Designing a minibinder against an N-acyl-L-amino acid amidohydrolase

The target is an N-acyl-L-amino acid amidohydrolase, possibly just one domain of the enzyme. The site is a largely hydrophobic helical surface beside an exposed strand edge, with charged residues around the rim.

Target sequence: MNQEKARLAGEIKARVNELESQLVAIRRDIHAHPELGFDTLRTASLVTDYLQALGLNPRTGVGRSGVVVDIDGAEPGKTLLLRADMDALPIHEQTGLPFASRYPGKMHACGHDIHTATMLGVATILPHYRQQLKRPGPADIPARGRDARKWR

Starting binder, 64 residues: QRDFRPPEAIVASAVNALIRAGEPPSPKGSLEIYLLDEDGEVLAAKSFAADEPFTDEEIEEILN

In silico complex, binder last:
């Protein structure tokens, strides 16, 4: 048994559990207000506001409405890039959920609402572990996507 | 070298929390994670399906 690895896994779970209600609320809000294509301005604004409230410095308007933020580790190293799309699909939601899409013919049927909320959770938690992260080089560019986050 | 805290484990734990909150529908899309070198070239890529929770054993394996 690796006691240090078990401790780290437990700590990460505890931090995620502390965020759970907030992440669920964010996911449900995005789910209720789906946006198509590259015009994901509401979702991008929500993401930007959240990241700014964390004290991070998101860049907006990347590739149209994409949002990018850098979180630097304590040591030089390779860059880890995490990408999540923010767009929904042109599908009429028939789930009957309390947070179902409020927009006929638009639905997050691919789970990009969940992915976006997950990435915000990562952005909340990852800075606590900067000492275990590597610092990126200066040329880190998102490969694609509408909600790209660079991690180390 | 064994690193105790890869970012992938944080992603997996966050996905688990969202799935456990009982938030259907389960999506077919994936989160994409890329490891880049200093010139920005992709060295490795991973996709996570966000519709199944990871077990405790799987999370510990990611931390390796």
């Amino acid at each position: 048994m690796n006691q240090e690895k078990a401790r780290l896994a437990g700590e990460i779970k505890a931090r995620v559990n502390e965020l759970e209600s907030q992440l669920v609320a964010i996911r449900r809000d995005i789910h209720a207000h789906p946006e198509l294509g590259f015009d994901t301005l509401r979702t991008a604004s929500l993401v930007t506001d959240y990241l700014q409230a964390l004290g991070l410095n998101p860049r907006t308007g990347v590739g149209r409405s994409g949002v990018v933020v850098d979180i630097d580790g304590a040591e030089p190293g390779k860059t880890l890039l995490l990408r999540a799309d923010m767009d929904a699909l042109p599908i009429h939601e028939q789930t009957g959920l309390p947070f179902a899409s409020r927009y006929p013919g638009k639905m997050h049927a691919c789970g990009h609402d969940i992915h976006t909320a997950t990435m915000l959770g990562v952005a909340t938690i990852l800075p606590h572990y900067r000492q275990q992260l590597k610092r990126p080089g200066p040329a880190d560019i998102p490969a694609r996507g509408r909600d790209a986050r660079k991690w180390r | 070298q064994r690193d105790f805290r890869p970012p992938e484990a944080i992603v997996a734990s966050a996905v688990n929390a969202l799935i456990r909150a009982g938030e259907p529908p389960s999506p077919k899309g994936s989160l994409e994670i890329y490891l880049l070198d200093e010139d920005g070239e992709v060295l490795a890529a991973k996709s996570f399906a966000a519709d199944e929770p990871f077990t405790d054993e799987e999370i510990e394996e990611i931390l390796n």

Every structure and binding outcome here comes from computation, and none has been measured. At the start, the binder's first helix lies against target I12, V16, T118, V122 and L126. Its first strand pairs with target T79 to R83, and its second helix reaches target K5, L8 and A9. Each variant is made from the best design so far, called the parent sequence, and edit positions always refer to the binder.

In this model, D to S at position 3 appears to leave binding about the same. Neither side chain holds a steady target contact from the start of the first helix, which suggests that the charge contributes little here. The parent sequence stays.

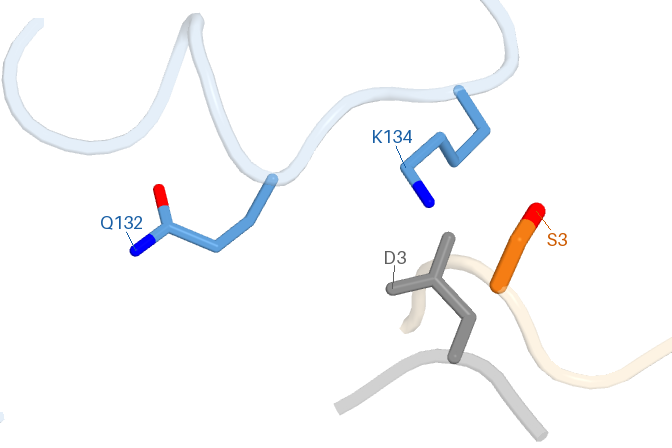
D to S at position 3 near target Q132 and K134, with the old side chain gray, the new one orange and target residues blue. The close-ups each come from a single predicted structure, whose polar contacts are dashed; the text counts only contacts that most of the models share.

The form with V to M at position 15 is predicted to perform better than the parent sequence. In the first helix, V15 only grazes target T118, whereas M15 rests against it. The longer, flexible side chain probably fills space that valine cannot reach, and methionine also suits a helix better. Binder L18 and A21 gain contacts with target R27 and V24, while binder E32 loses its salt bridge to target R83. This variant becomes the parent sequence.

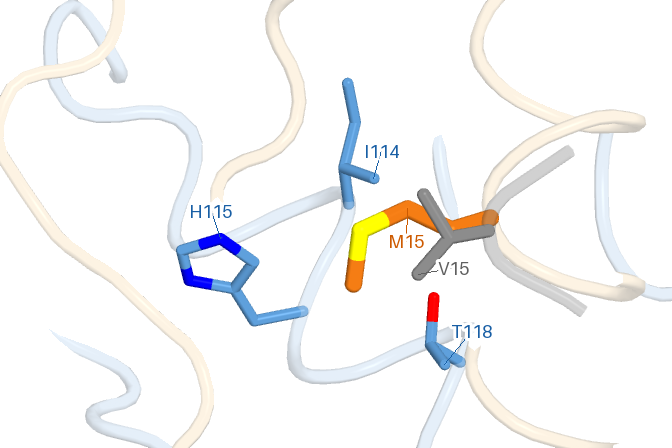
V to M at position 15, with target I114, H115 and T118.

It seems that F to D at position 4 with E to W at position 8 is unfavorable to predicted binding, and the variant cannot be placed reliably. In the parent's first helix, F4 lies against target L8 and Q132, and E8 brushes target L80. Aspartate may suit the leucine poorly, or tryptophan may crowd the interface. Neither edit is kept.

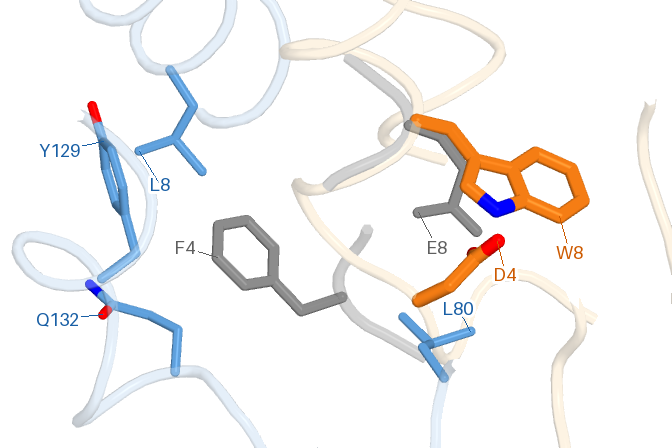
F to D at position 4 and E to W at position 8, laid onto the earlier pose, with target L8, L80, Y129 and Q132.

With V to N at position 11 and L to Q at position 63, the modelled binder holds the target far less tightly, and its position becomes uncertain. V11 in the first helix meets target T118, while L63 in the second covers target K5, L8 and A9. Both edits put polar amides into nonpolar contacts, so either could be responsible. Both are dropped.

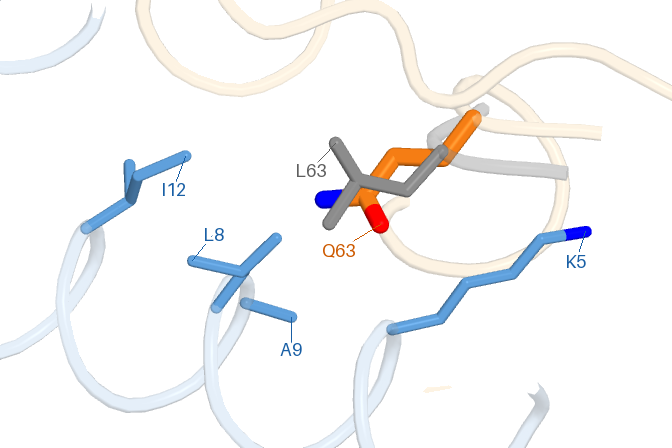
L to Q at position 63, with target K5, L8, A9 and I12.

Combining F to N at position 4 with L to F at position 31 gives a predicted binder looser than the parent sequence. N4 gives up target L8 and only skims Q132. On the first strand, F31 keeps target H115 and M119 but trades T118 for A84, and binder L18 and A21 lose contacts with the target's 24 to 28 stretch. Either lost hydrophobic contact or an awkward ring could explain this. The parent sequence stays.

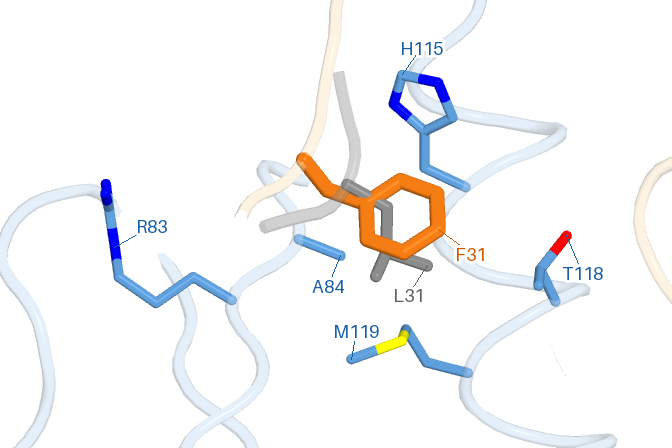
L to F at position 31, with target R83, A84, H115, T118 and M119.

For S to E at position 13, computed affinity is similar to the parent's. This first-helix serine contacts target V16, and glutamate extends to I12 and K13 as well, though without a salt bridge. Binder A14 and A50 lose contacts, perhaps offsetting the gain. The edit is not kept.

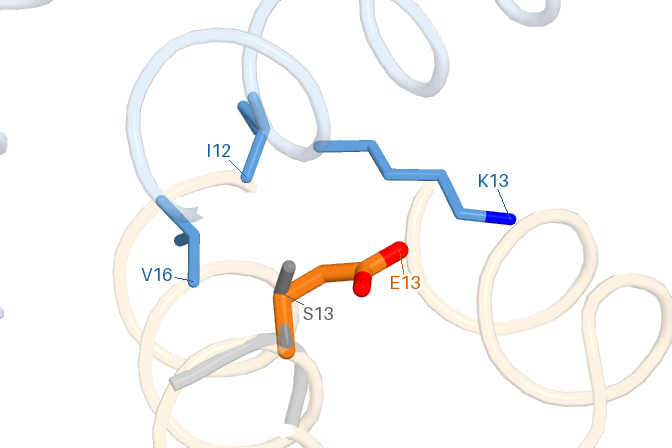
S to E at position 13, with target I12, K13 and V16.

Making D to S at position 3, S to E at position 13 and P to S at position 27 together appears, in this model, to leave binding no better or worse. S3 has no lasting partner, and E13 again reaches target I12, K13 and V16. Loop residue 27 sits loosely beside target A109 and C110 as either proline or serine. The parent sequence is unchanged.

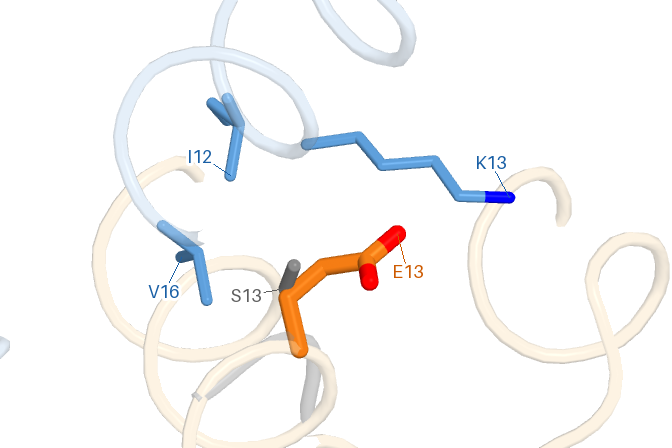
S to E at position 13 in the three-edit variant, with target I12, K13 and V16.

The form with P to R at position 6 and E to Q at position 23 is expected to perform better against the target. In the first helix, P6 contacts target Y129, and the long arginine adds L8 and Q132. Loop residue 23 remains only lightly in touch with target R27. The pose shifts: binder V11 meets target V122, binder G22 gains a backbone hydrogen bond to target R27, and binder F4 loses its contacts with target L8 and Q132. Arginine's reach is a plausible cause, but it is not tested alone. Both edits enter the parent sequence.

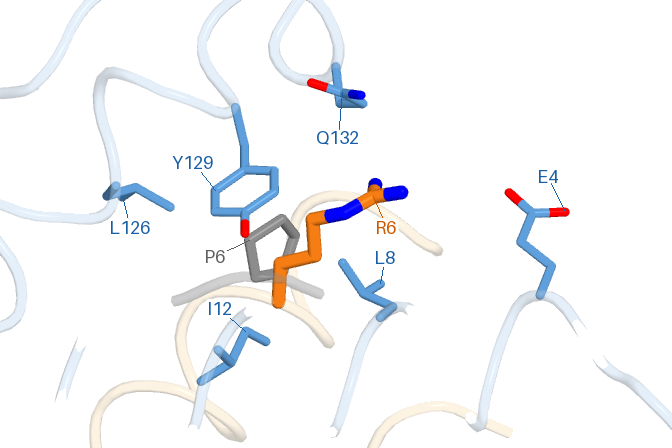
P to R at position 6, with target E4, L8, I12, L126, Y129 and Q132.

The combination of R to K at position 6, A to S at position 9 and G to A at position 22 seems strongly unfavorable to predicted binding, leaving no trustworthy placement. Lysine may not reproduce arginine's contacts, and serine puts a hydroxyl near target I12. Alanine may restrict the loop backbone where G22 bonds to target R27. These possibilities cannot be separated, and all three edits are dropped.

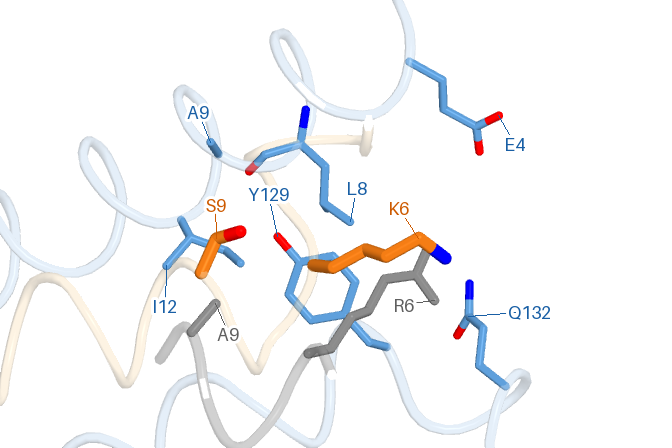
R to K at position 6 and A to S at position 9, laid onto the earlier pose, with target E4, L8, A9, I12, Y129 and Q132.

With I to V at position 19, F to L at position 48 and E to Q at position 60, the binder is predicted to bind less tightly. Residue 19 grazes target I114 either way, residue 48 loses a faint contact with target H115, and Q60 reaches target M1. Binder L18 and N64 lose contact with target R27 and K5. The smaller side chains at 19 and 48 might weaken the binder's own core, but the cause is unclear. The parent sequence stays.

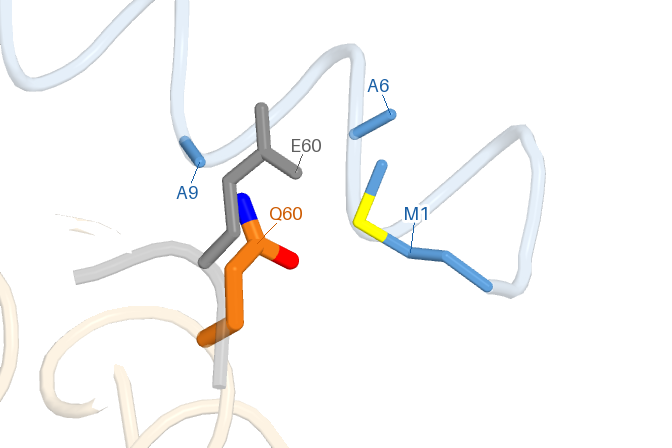
E to Q at position 60, with target M1, A6 and A9.

Changing E to R at position 61 yields a modelled binder much looser than the parent sequence. Neither side chain contacts the target steadily from the second helix, so direct contacts do not explain this. Binder R6, V11 and G22 lose contacts with target L8, V122 and R27, hinting that the charge reversal disturbs the fold or its seating. The edit is not kept.

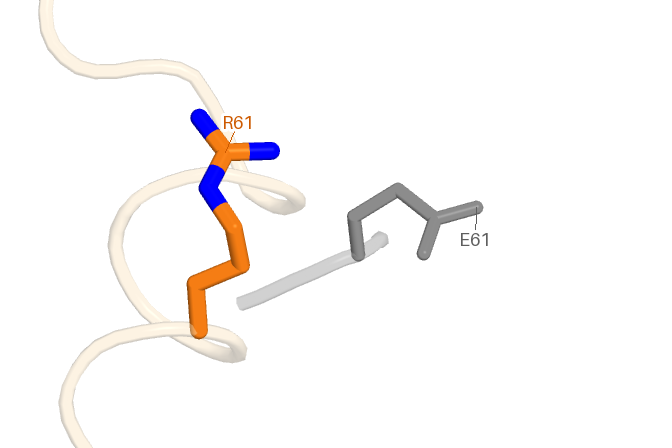
E to R at position 61, with the old binder laid onto the new pose and no target residue near enough to draw.

For D to E at position 3, P to A at position 7 and N to Q at position 64, predicted affinity is close to the parent's. E3 reaches target Q131, A7 has a lighter hold than proline on target L80 and L126, and terminal Q64 loses the hydrogen bond to target K5. Binder M15, L18 and L63 gain contacts that may compensate. None of these edits is carried forward.

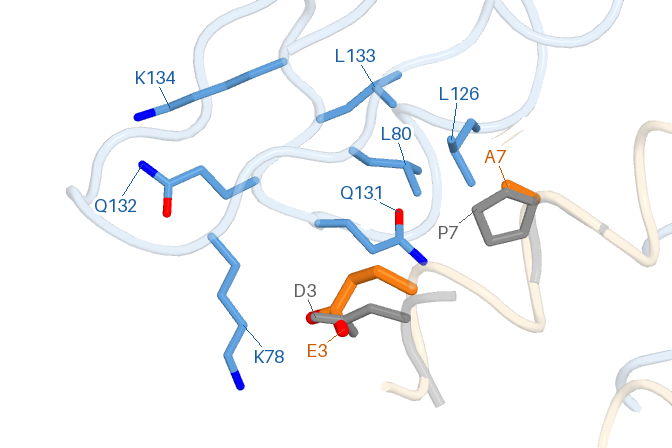
D to E at position 3 and P to A at position 7, with target K78, L80, L126, Q131, Q132, L133 and K134.

In this model, A to P at position 14 appears to leave the binder far worse at binding, with no dependable pose. A14 sits midway along the first helix, close to target V16, L23 and T118. Proline cannot donate a helical backbone hydrogen bond and probably distorts this helix. Alanine stays.

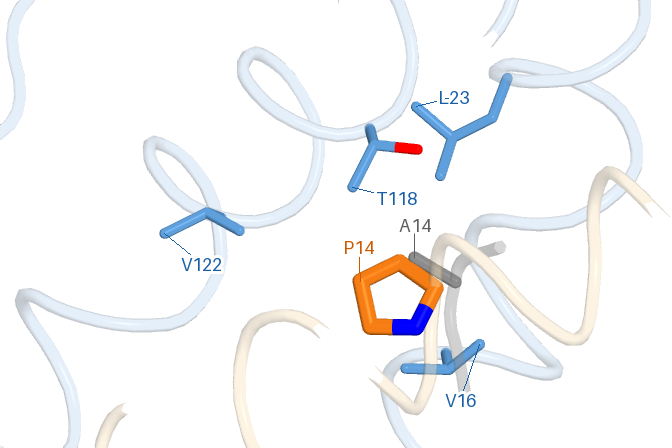
A to P at position 14, with target V16, L23, T118 and V122.

The form with P to A at position 7, P to S at position 27 and E to R at position 52 is predicted to perform far better than the parent sequence. A7 keeps target L80 but releases L126, S27 settles against target C110, and loop residue 52 has no steady partner before or after. These contacts do not account for so large a gain. The edits at 7 and 27 each appeared earlier in neutral combinations, but that does not isolate R52, since the edits may act together. All three enter the parent sequence.

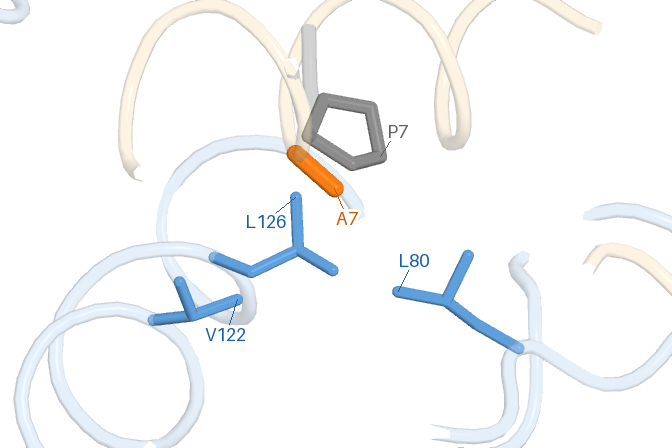
P to A at position 7, with target L80, V122 and L126.

Placed in this parent sequence, D to S at position 3 seems inconsequential for predicted binding. D3 now hydrogen bonds to the backbone of target A74, and serine instead lies against target A74 and E75. That bond therefore looks dispensable. The parent sequence stays.

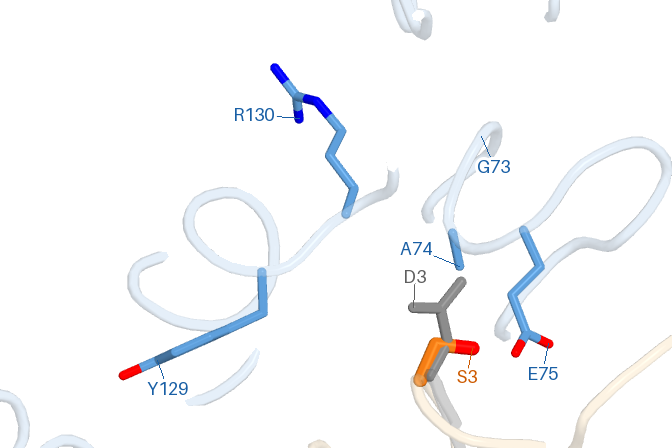
D to S at position 3, with target G73, A74, E75, Y129 and R130.

With S to Y at position 30 and L to E at position 43, the binder is expected to bind less tightly. Despite its size, loop residue Y30 only brushes target R83, A84 and H115. On the second strand, E43 keeps leucine's contact with target K78 and adds a salt bridge, while binder D3 and A7 lose target A74 and L80. The new charge pair does not ensure a net gain, though either edit could cause the decline. Neither is kept.

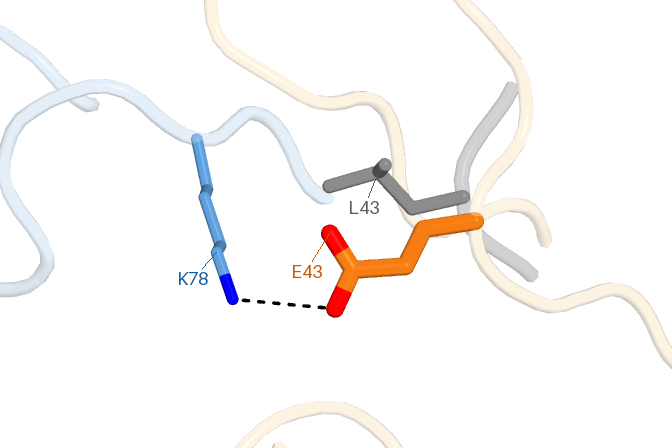
L to E at position 43, with target K78.

The best design overall carries R6, A7, M15, Q23, S27 and R52. Its predicted binding is far better than the starting binder's, and its interface is modelled with confidence.

Final sequence: QRDFRRAEAIVASAMNALIRAGQPPSSKGSLEIYLLDEDGEVLAAKSFAADRPFTDEEIEEILN

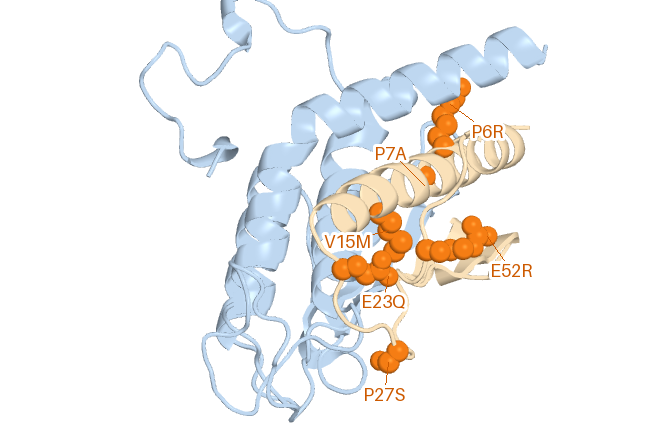
The final complex, with the target pale blue, the binder pale orange and side chains that differ from the start as orange spheres.

The predictions favor an unbroken first helix with a hydrophobic face. Binder I10 covers target I12, V122, I125 and L126, V11 and M15 meet target T118, and L18 lies among target L23, V24, I114 and A117. Methionine at 15 is the one gain traced to a single edit. R6 against target Y129, A7, Q23, S27 and R52 are supported only in their combinations.

The favored design also pairs the backbone of binder E32, Y34 and L36 with target R83, L81 and T79. It keeps aliphatic side chains at binder 31, against target A84, H115 and T118, and at 63, against target L8, A9 and I12. Binder positions 3 and 13 tolerate the polar and acidic residues tried.

The predictions argue most clearly against proline at binder position 14 and arginine at 61. Grouped edits also suggest caution with polar residues at 11 and 63, smaller ones at 19 and 48, added bulk at 8, 30 and 31, and replacing R6, A9 or G22. Hydrophobic fit and an intact backbone appear to be better guides on this target than extra contacts at the rim.